Side-chain replacements in a nanobody modelled against a polyketide cyclase

The target is a polyketide cyclase from Bacteroidota, with the sequence: MASTITKTINIQASPERVWEFLNNLANWPQWAIHNVFSATPGENGYWNMEGPRGTQHVKMLSNQEFGILDQEFNDPVEGNWLVPCRVVAGSEGAHFMMTFTKPTAMPDEPFYKAVELIEQEMGKLKELLEKS

The starting nanobody, numbered sequentially rather than by an antibody scheme, is: EVQVVESGGGLVQPGGSLRLSCAASGFSSGSFIEAIGWYRQAPGNQHERVAIINLHGLTFYPDSVKGRFTISRDNAKNTGYLQMNSLKSEDTAVYYCATAILDEDLVSRKYWGQGTQVTVSS

All structures and effects on binding described here are computational predictions, not laboratory measurements.

The first variant, p.Ser108Asn in CDR3 of the nanobody, scores far below the starting design. Ser108 forms a hydrogen bond with the backbone of target Ala39 and rests against target Thr40, whereas with Asn108 the nanobody cannot be placed reliably on the target. A likely reading is that the short hydroxyl side chain suits a close approach to this strand and the longer amide does not. The starting sequence remains the working design.

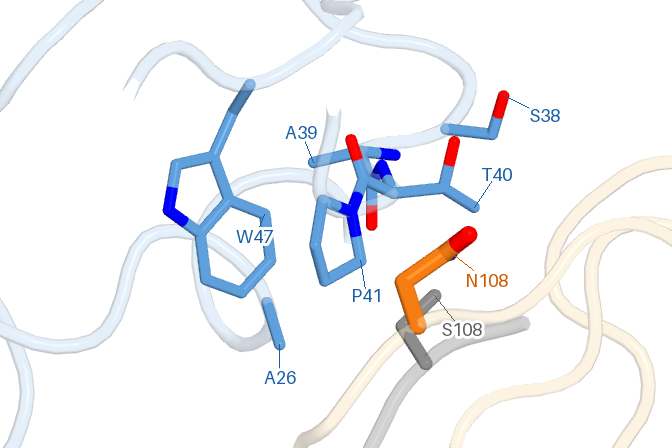
The p.Ser108Asn variant is overlaid on the earlier pose near target Ser38, Ala39 and Thr40, with the old side chain in gray, the new one in orange and target residues in blue. Each close-up shows one of several predicted models, with close polar atoms joined by dashes; the text counts only contacts that most of the models share.

Also in CDR3, p.Ala100Gly is computed to be unfavorable and is not retained. Ala100 only grazes target Ser38 and Thr40, yet removing its methyl group leaves the modelled binding mode uncertain. Such faint contacts hardly explain the loss, which may instead reflect the extra flexibility that glycine brings to the base of the loop.

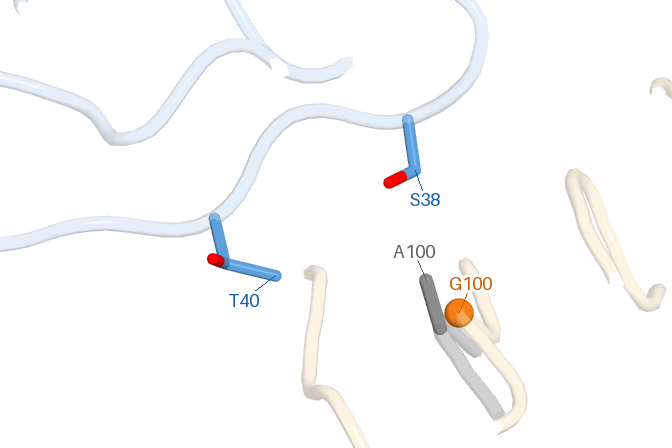
The p.Ala100Gly replacement is shown beside target Ser38 and Thr40.

With p.Leu58Phe in CDR2, the modelled interface deteriorates sharply. Leu58 lies against Ile33 in a target loop, a natural pairing of aliphatic side chains, while the phenylalanine variant yields no dependable arrangement of the complex. Since both residues are hydrophobic, the difficulty probably lies in the size and rigid, flat shape of the ring. Leucine is kept.

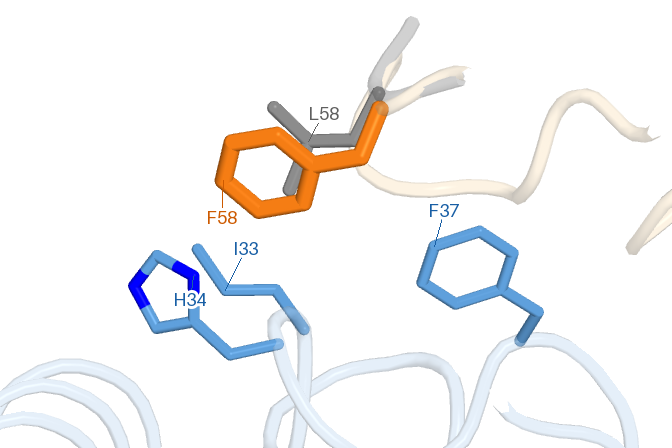
The p.Leu58Phe variant is superimposed on the earlier pose, with target Ile33, His34 and Phe37.

The CDR2 replacement p.Phe60Ala is favored by the calculation and enters the working design. Phe60 contacts Pro52 in a target loop, and Ala60 maintains that contact with only a methyl group. Elsewhere, nanobody Leu55 loses its packing against target Pro29. No added contact accounts for the gain, although the smaller residue may let the nanobody settle more comfortably against the loop.

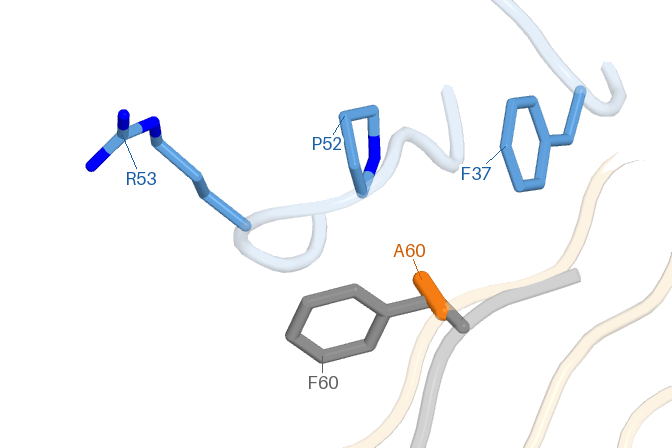
The p.Phe60Ala replacement appears with target Phe37, Pro52 and Arg53.

In CDR1, p.Glu34Trp underperforms in silico by a wide margin and is set aside. Glu34 sits against Pro29 in a helical part of the target, but the prediction with Trp34 is too uncertain for contacts to be assigned. Aromatic rings often stack well on proline, so the result suggests that this particular site lacks room for an indole.

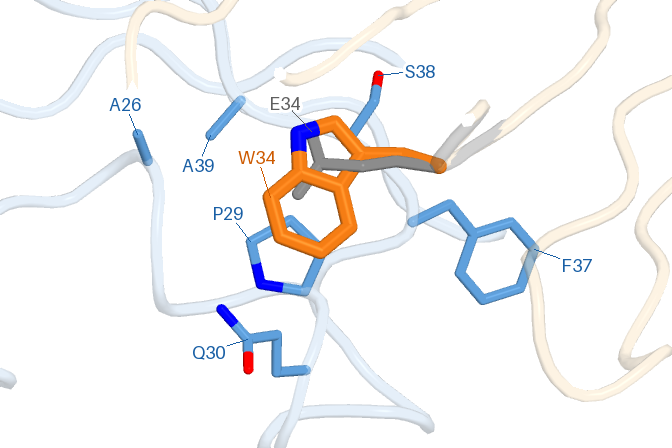
The p.Glu34Trp replacement is drawn among target Ala26, Pro29, Gln30 and Phe37.

At the same position, p.Glu34Leu scores far above the working design and is carried forward together with Ala60. Leu34 packs against target Pro29, as the glutamate does, but presents a nonpolar surface to the proline ring and presumably avoids the cost of partly burying a charge. Set beside the tryptophan result, this points to a preference for a hydrophobic side chain of moderate size. Changes elsewhere in the nanobody may contribute: framework Tyr39 gains a hydrogen bond to target Glu50 and Leu58 gains contact with target Phe37, although Ser108 no longer rests on target Thr40.

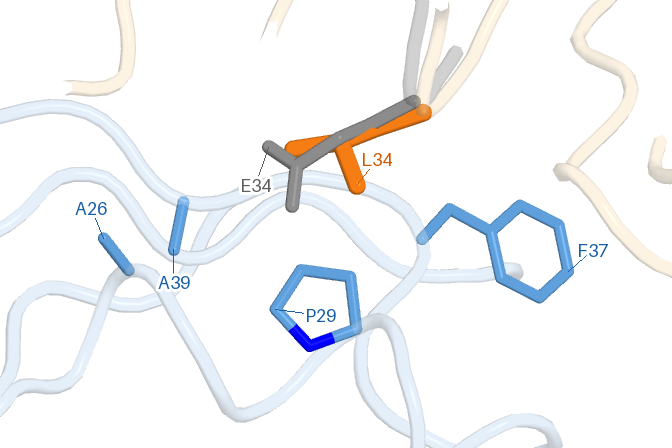
The p.Glu34Leu replacement is drawn among target Ala26, Pro29, Phe37 and Ala39.

The calculation disfavors p.Leu58Asp in CDR2, so the working design is unchanged. Leu58 now spans target Ile33, His34 and Phe37, whereas Asp58 retains only the contact with Phe37. A short, charged side chain appears poorly matched to this largely nonpolar patch. Together with the phenylalanine variant, the result implies that the position needs both hydrophobic character and a suitable shape.

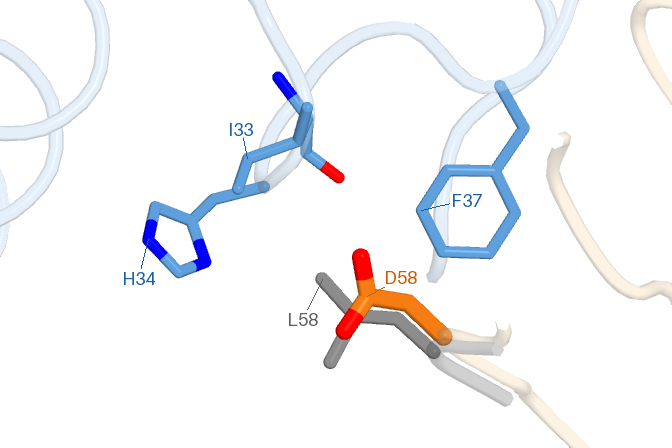
Target Ile33, His34 and Phe37 are shown around the p.Leu58Asp replacement.

Another CDR2 variant, p.Ile52Arg, is computed to be strongly unfavorable and is discarded. Ile52 packs against the target strand residues Phe37 and Glu50, and with arginine in its place no credible bound orientation emerges. Although arginine could in principle pair with target Glu50, that carboxylate already forms salt bridges with nanobody Arg49 and Lys110. The replacement probably sacrifices compact nonpolar packing while crowding more positive charge into an occupied site.

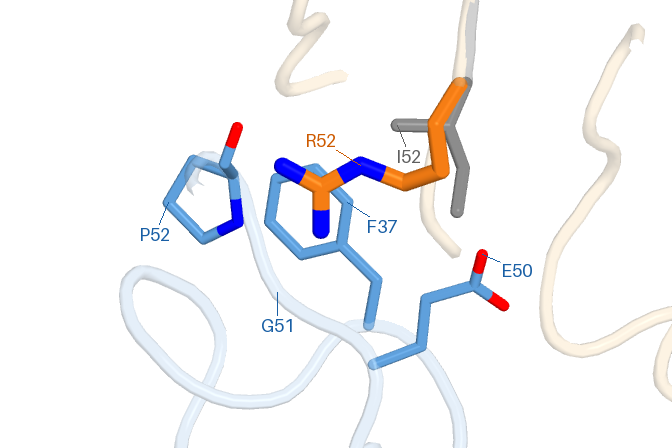
The p.Ile52Arg variant is laid over the earlier pose, beside target Phe37, Glu50, Gly51 and Pro52.

The CDR3 replacement p.Arg109Lys scores about level with the working design and is not adopted. Arginine and lysine each make only glancing contact with target Thr40. The exchange preserves the positive charge at a position on the margin of the interface, which is consistent with the lack of effect.

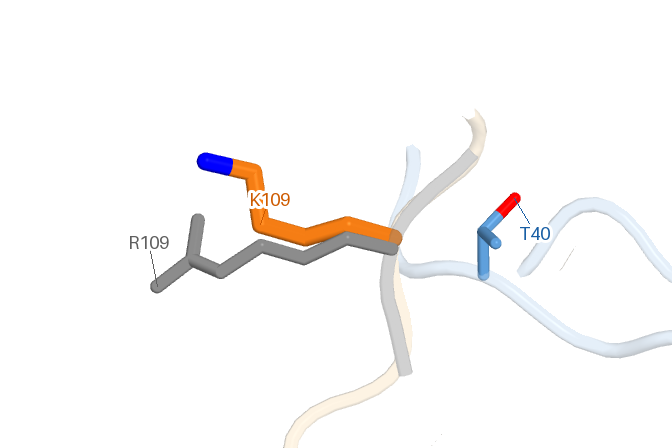
The p.Arg109Lys replacement is shown next to target Thr40.

The variant carrying p.Phe32Lys in CDR1 outperforms the working design in silico and succeeds it, retaining Leu34 and Ala60. Phe32 leans on Gln30 in the helical part of the target, whereas Lys32 forms a hydrogen bond with it. A flexible hydrogen bond donor plausibly suits this polar residue better than a phenyl ring does. Nanobody Leu102 also comes to pack against target Ala26, so the benefit may extend beyond the replaced side chain.

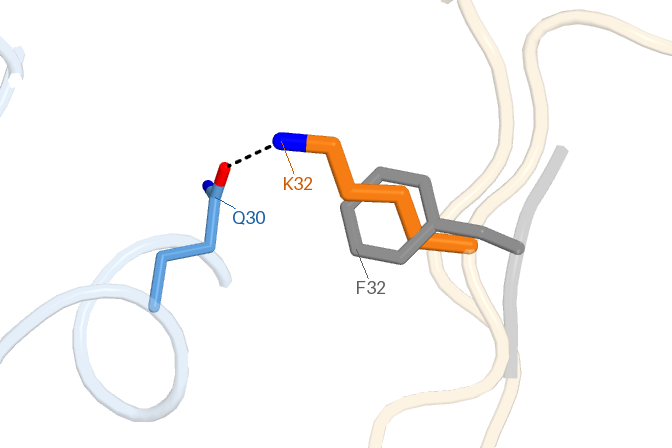
The p.Phe32Lys replacement appears alongside target Gln30.

In CDR2, p.Leu55Ile is computed to be neutral, and leucine stays. In the working design Leu55 merely brushes target Pro29 and Gln30, and Ile55 has a similarly faint contact with Pro29 alone. Moving the branch point of a side chain so weakly engaged seems to matter little.

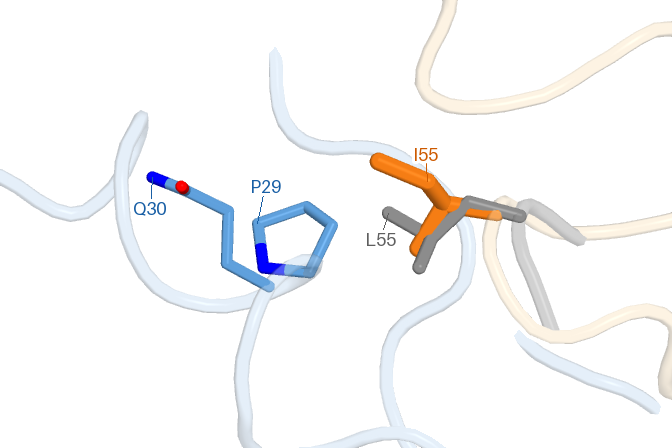
Target Pro29 and Gln30 are drawn with the p.Leu55Ile replacement.

The neighboring replacement, p.His56Phe, is neither favored nor disfavored by the calculation and is not carried forward. His56 lies against target Ile33 and Lys124, and Phe56 preserves these contacts while also reaching target Gln30. Either ring apparently covers this surface adequately, and the added contact brings no clear predicted advantage.

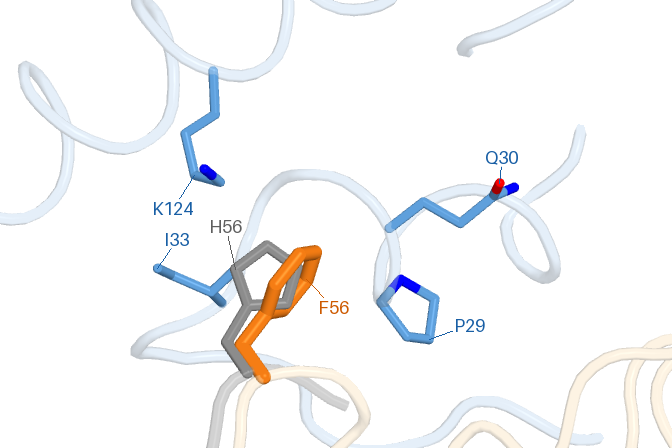
The p.His56Phe replacement is shown with target Pro29, Gln30, Ile33 and Lys124.

Introducing p.Leu102Asp into CDR3 makes the modelled interface deteriorate markedly, and the variant is rejected. Leu102 packs against target Ala26, while Asp102 only skims Ala26, Asn27 and Gln30. The hydrogen bond from nanobody Lys32 to target Gln30 disappears, as does the one between the backbone of nanobody Leu106 and target Asn24. A carboxylate is probably costly beside the alanine methyl group, where it gains no compensating salt bridge.

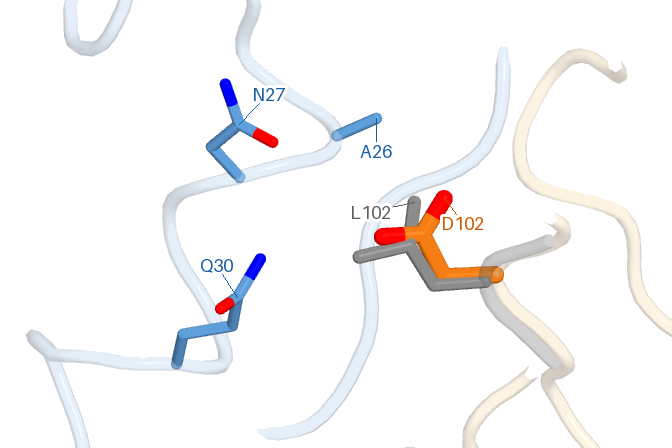
The p.Leu102Asp replacement is shown near target Ala26, Asn27 and Gln30.

At the same position, p.Leu102Val performs on a par with the working design in silico, and leucine is retained. Val102 scarcely reaches target Ala26, and the hydrogen bonds made by nanobody Lys32 and Leu106 are again lost. New packing may compensate: nanobody Leu34 meets target Ser38, Leu106 meets target Asn27, and Ser108 shifts from target Ala26 to Thr40. Because valine and aspartate forfeit the same hydrogen bonds, that loss alone cannot explain the aspartate result, and charge or polarity is the likelier cause.

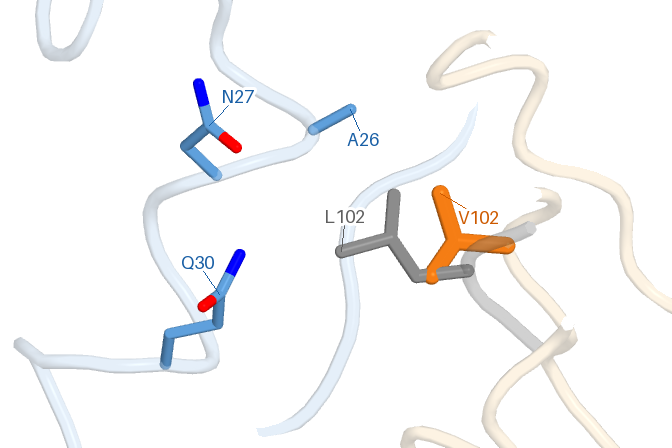
The p.Leu102Val replacement is shown near target Ala26, Asn27 and Gln30.

Further along CDR3, p.Leu106Gly leaves the modelled interface about as good as before and is not adopted. Leu106 forms its hydrogen bond to target Asn24 through the main chain, and Gly106 does the same. An interaction made by the backbone can survive removal of the side chain, which appears to contribute little here.

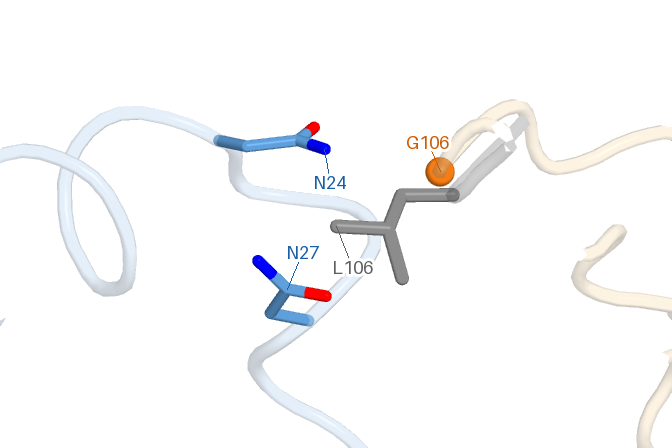
Target Asn24 and Asn27 are drawn beside the p.Leu106Gly replacement.

The CDR3 variant p.Arg109Thr scores roughly the same as the working design, which keeps its arginine. Thr109, like Arg109, is only just in contact with target Thr40. Taken with the lysine variant, this suggests that neither length nor positive charge is important at this position.

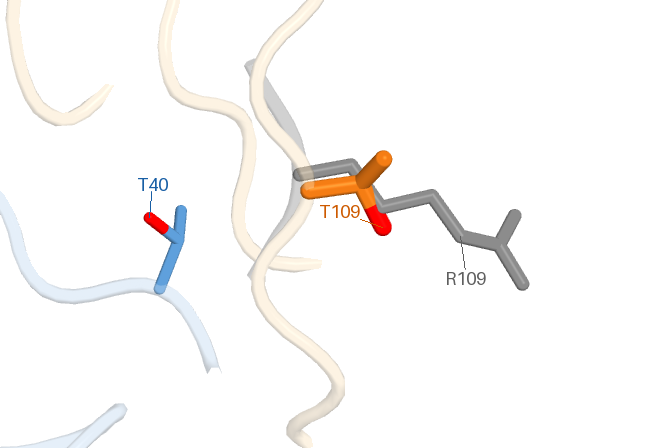
The p.Arg109Thr replacement is shown next to target Thr40.

The best design of the series combines p.Phe32Lys, p.Glu34Leu and p.Phe60Ala. It scores far above the starting nanobody, and its interface is predicted with confidence. Its sequence is: EVQVVESGGGLVQPGGSLRLSCAASGFSSGSKILAIGWYRQAPGNQHERVAIINLHGLTAYPDSVKGRFTISRDNAKNTGYLQMNSLKSEDTAVYYCATAILDEDLVSRKYWGQGTQVTVSS

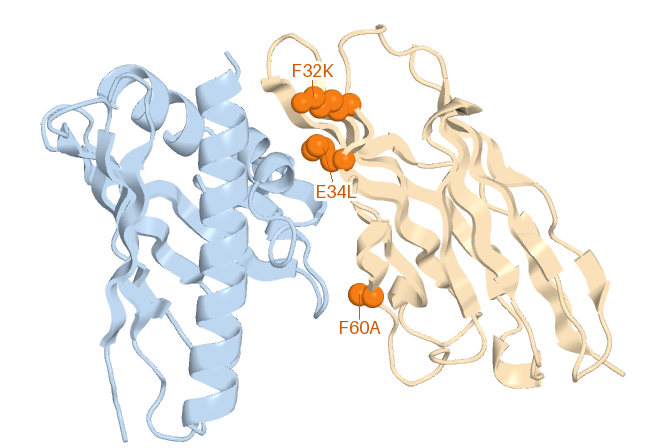
The whole final complex is shown with the target in pale blue, the nanobody in pale orange and the side chains that differ from the start as orange spheres.

For this target, the predictions favor a binder that covers Pro29, Ile33 and Phe37 with aliphatic side chains of moderate size. In the nanobody these are Leu34 on target Pro29, Ile52 on target Phe37 and Glu50, and Leu58 across target Ile33, His34 and Phe37. Around this center, the calculation prefers alanine to phenylalanine at binder position 60, facing target Pro52, and lysine to phenylalanine at position 32, facing target Gln30. It also favors leucine or valine at position 102 near target Ala26, and a small serine at position 108 against the backbone of target Ala39. In the final model, nanobody Tyr39, Arg49 and Lys110 make polar contacts with target Glu50, and Asn54 bonds to the backbone of target Ile33, although no variant tests these binder residues directly.

The predictions argue against large aromatic residues at binder positions 34 and 58, against the charged residues examined at 34, 52, 58 and 102, and against asparagine at 108 or glycine at 100. Positions 55, 56, 106 and 109 tolerate the replacements examined but gain nothing clear from them. Overall, predicted binding is best served by closely fitting nonpolar side chains on the target's hydrophobic surface, with charges kept to places where the target offers a polar partner.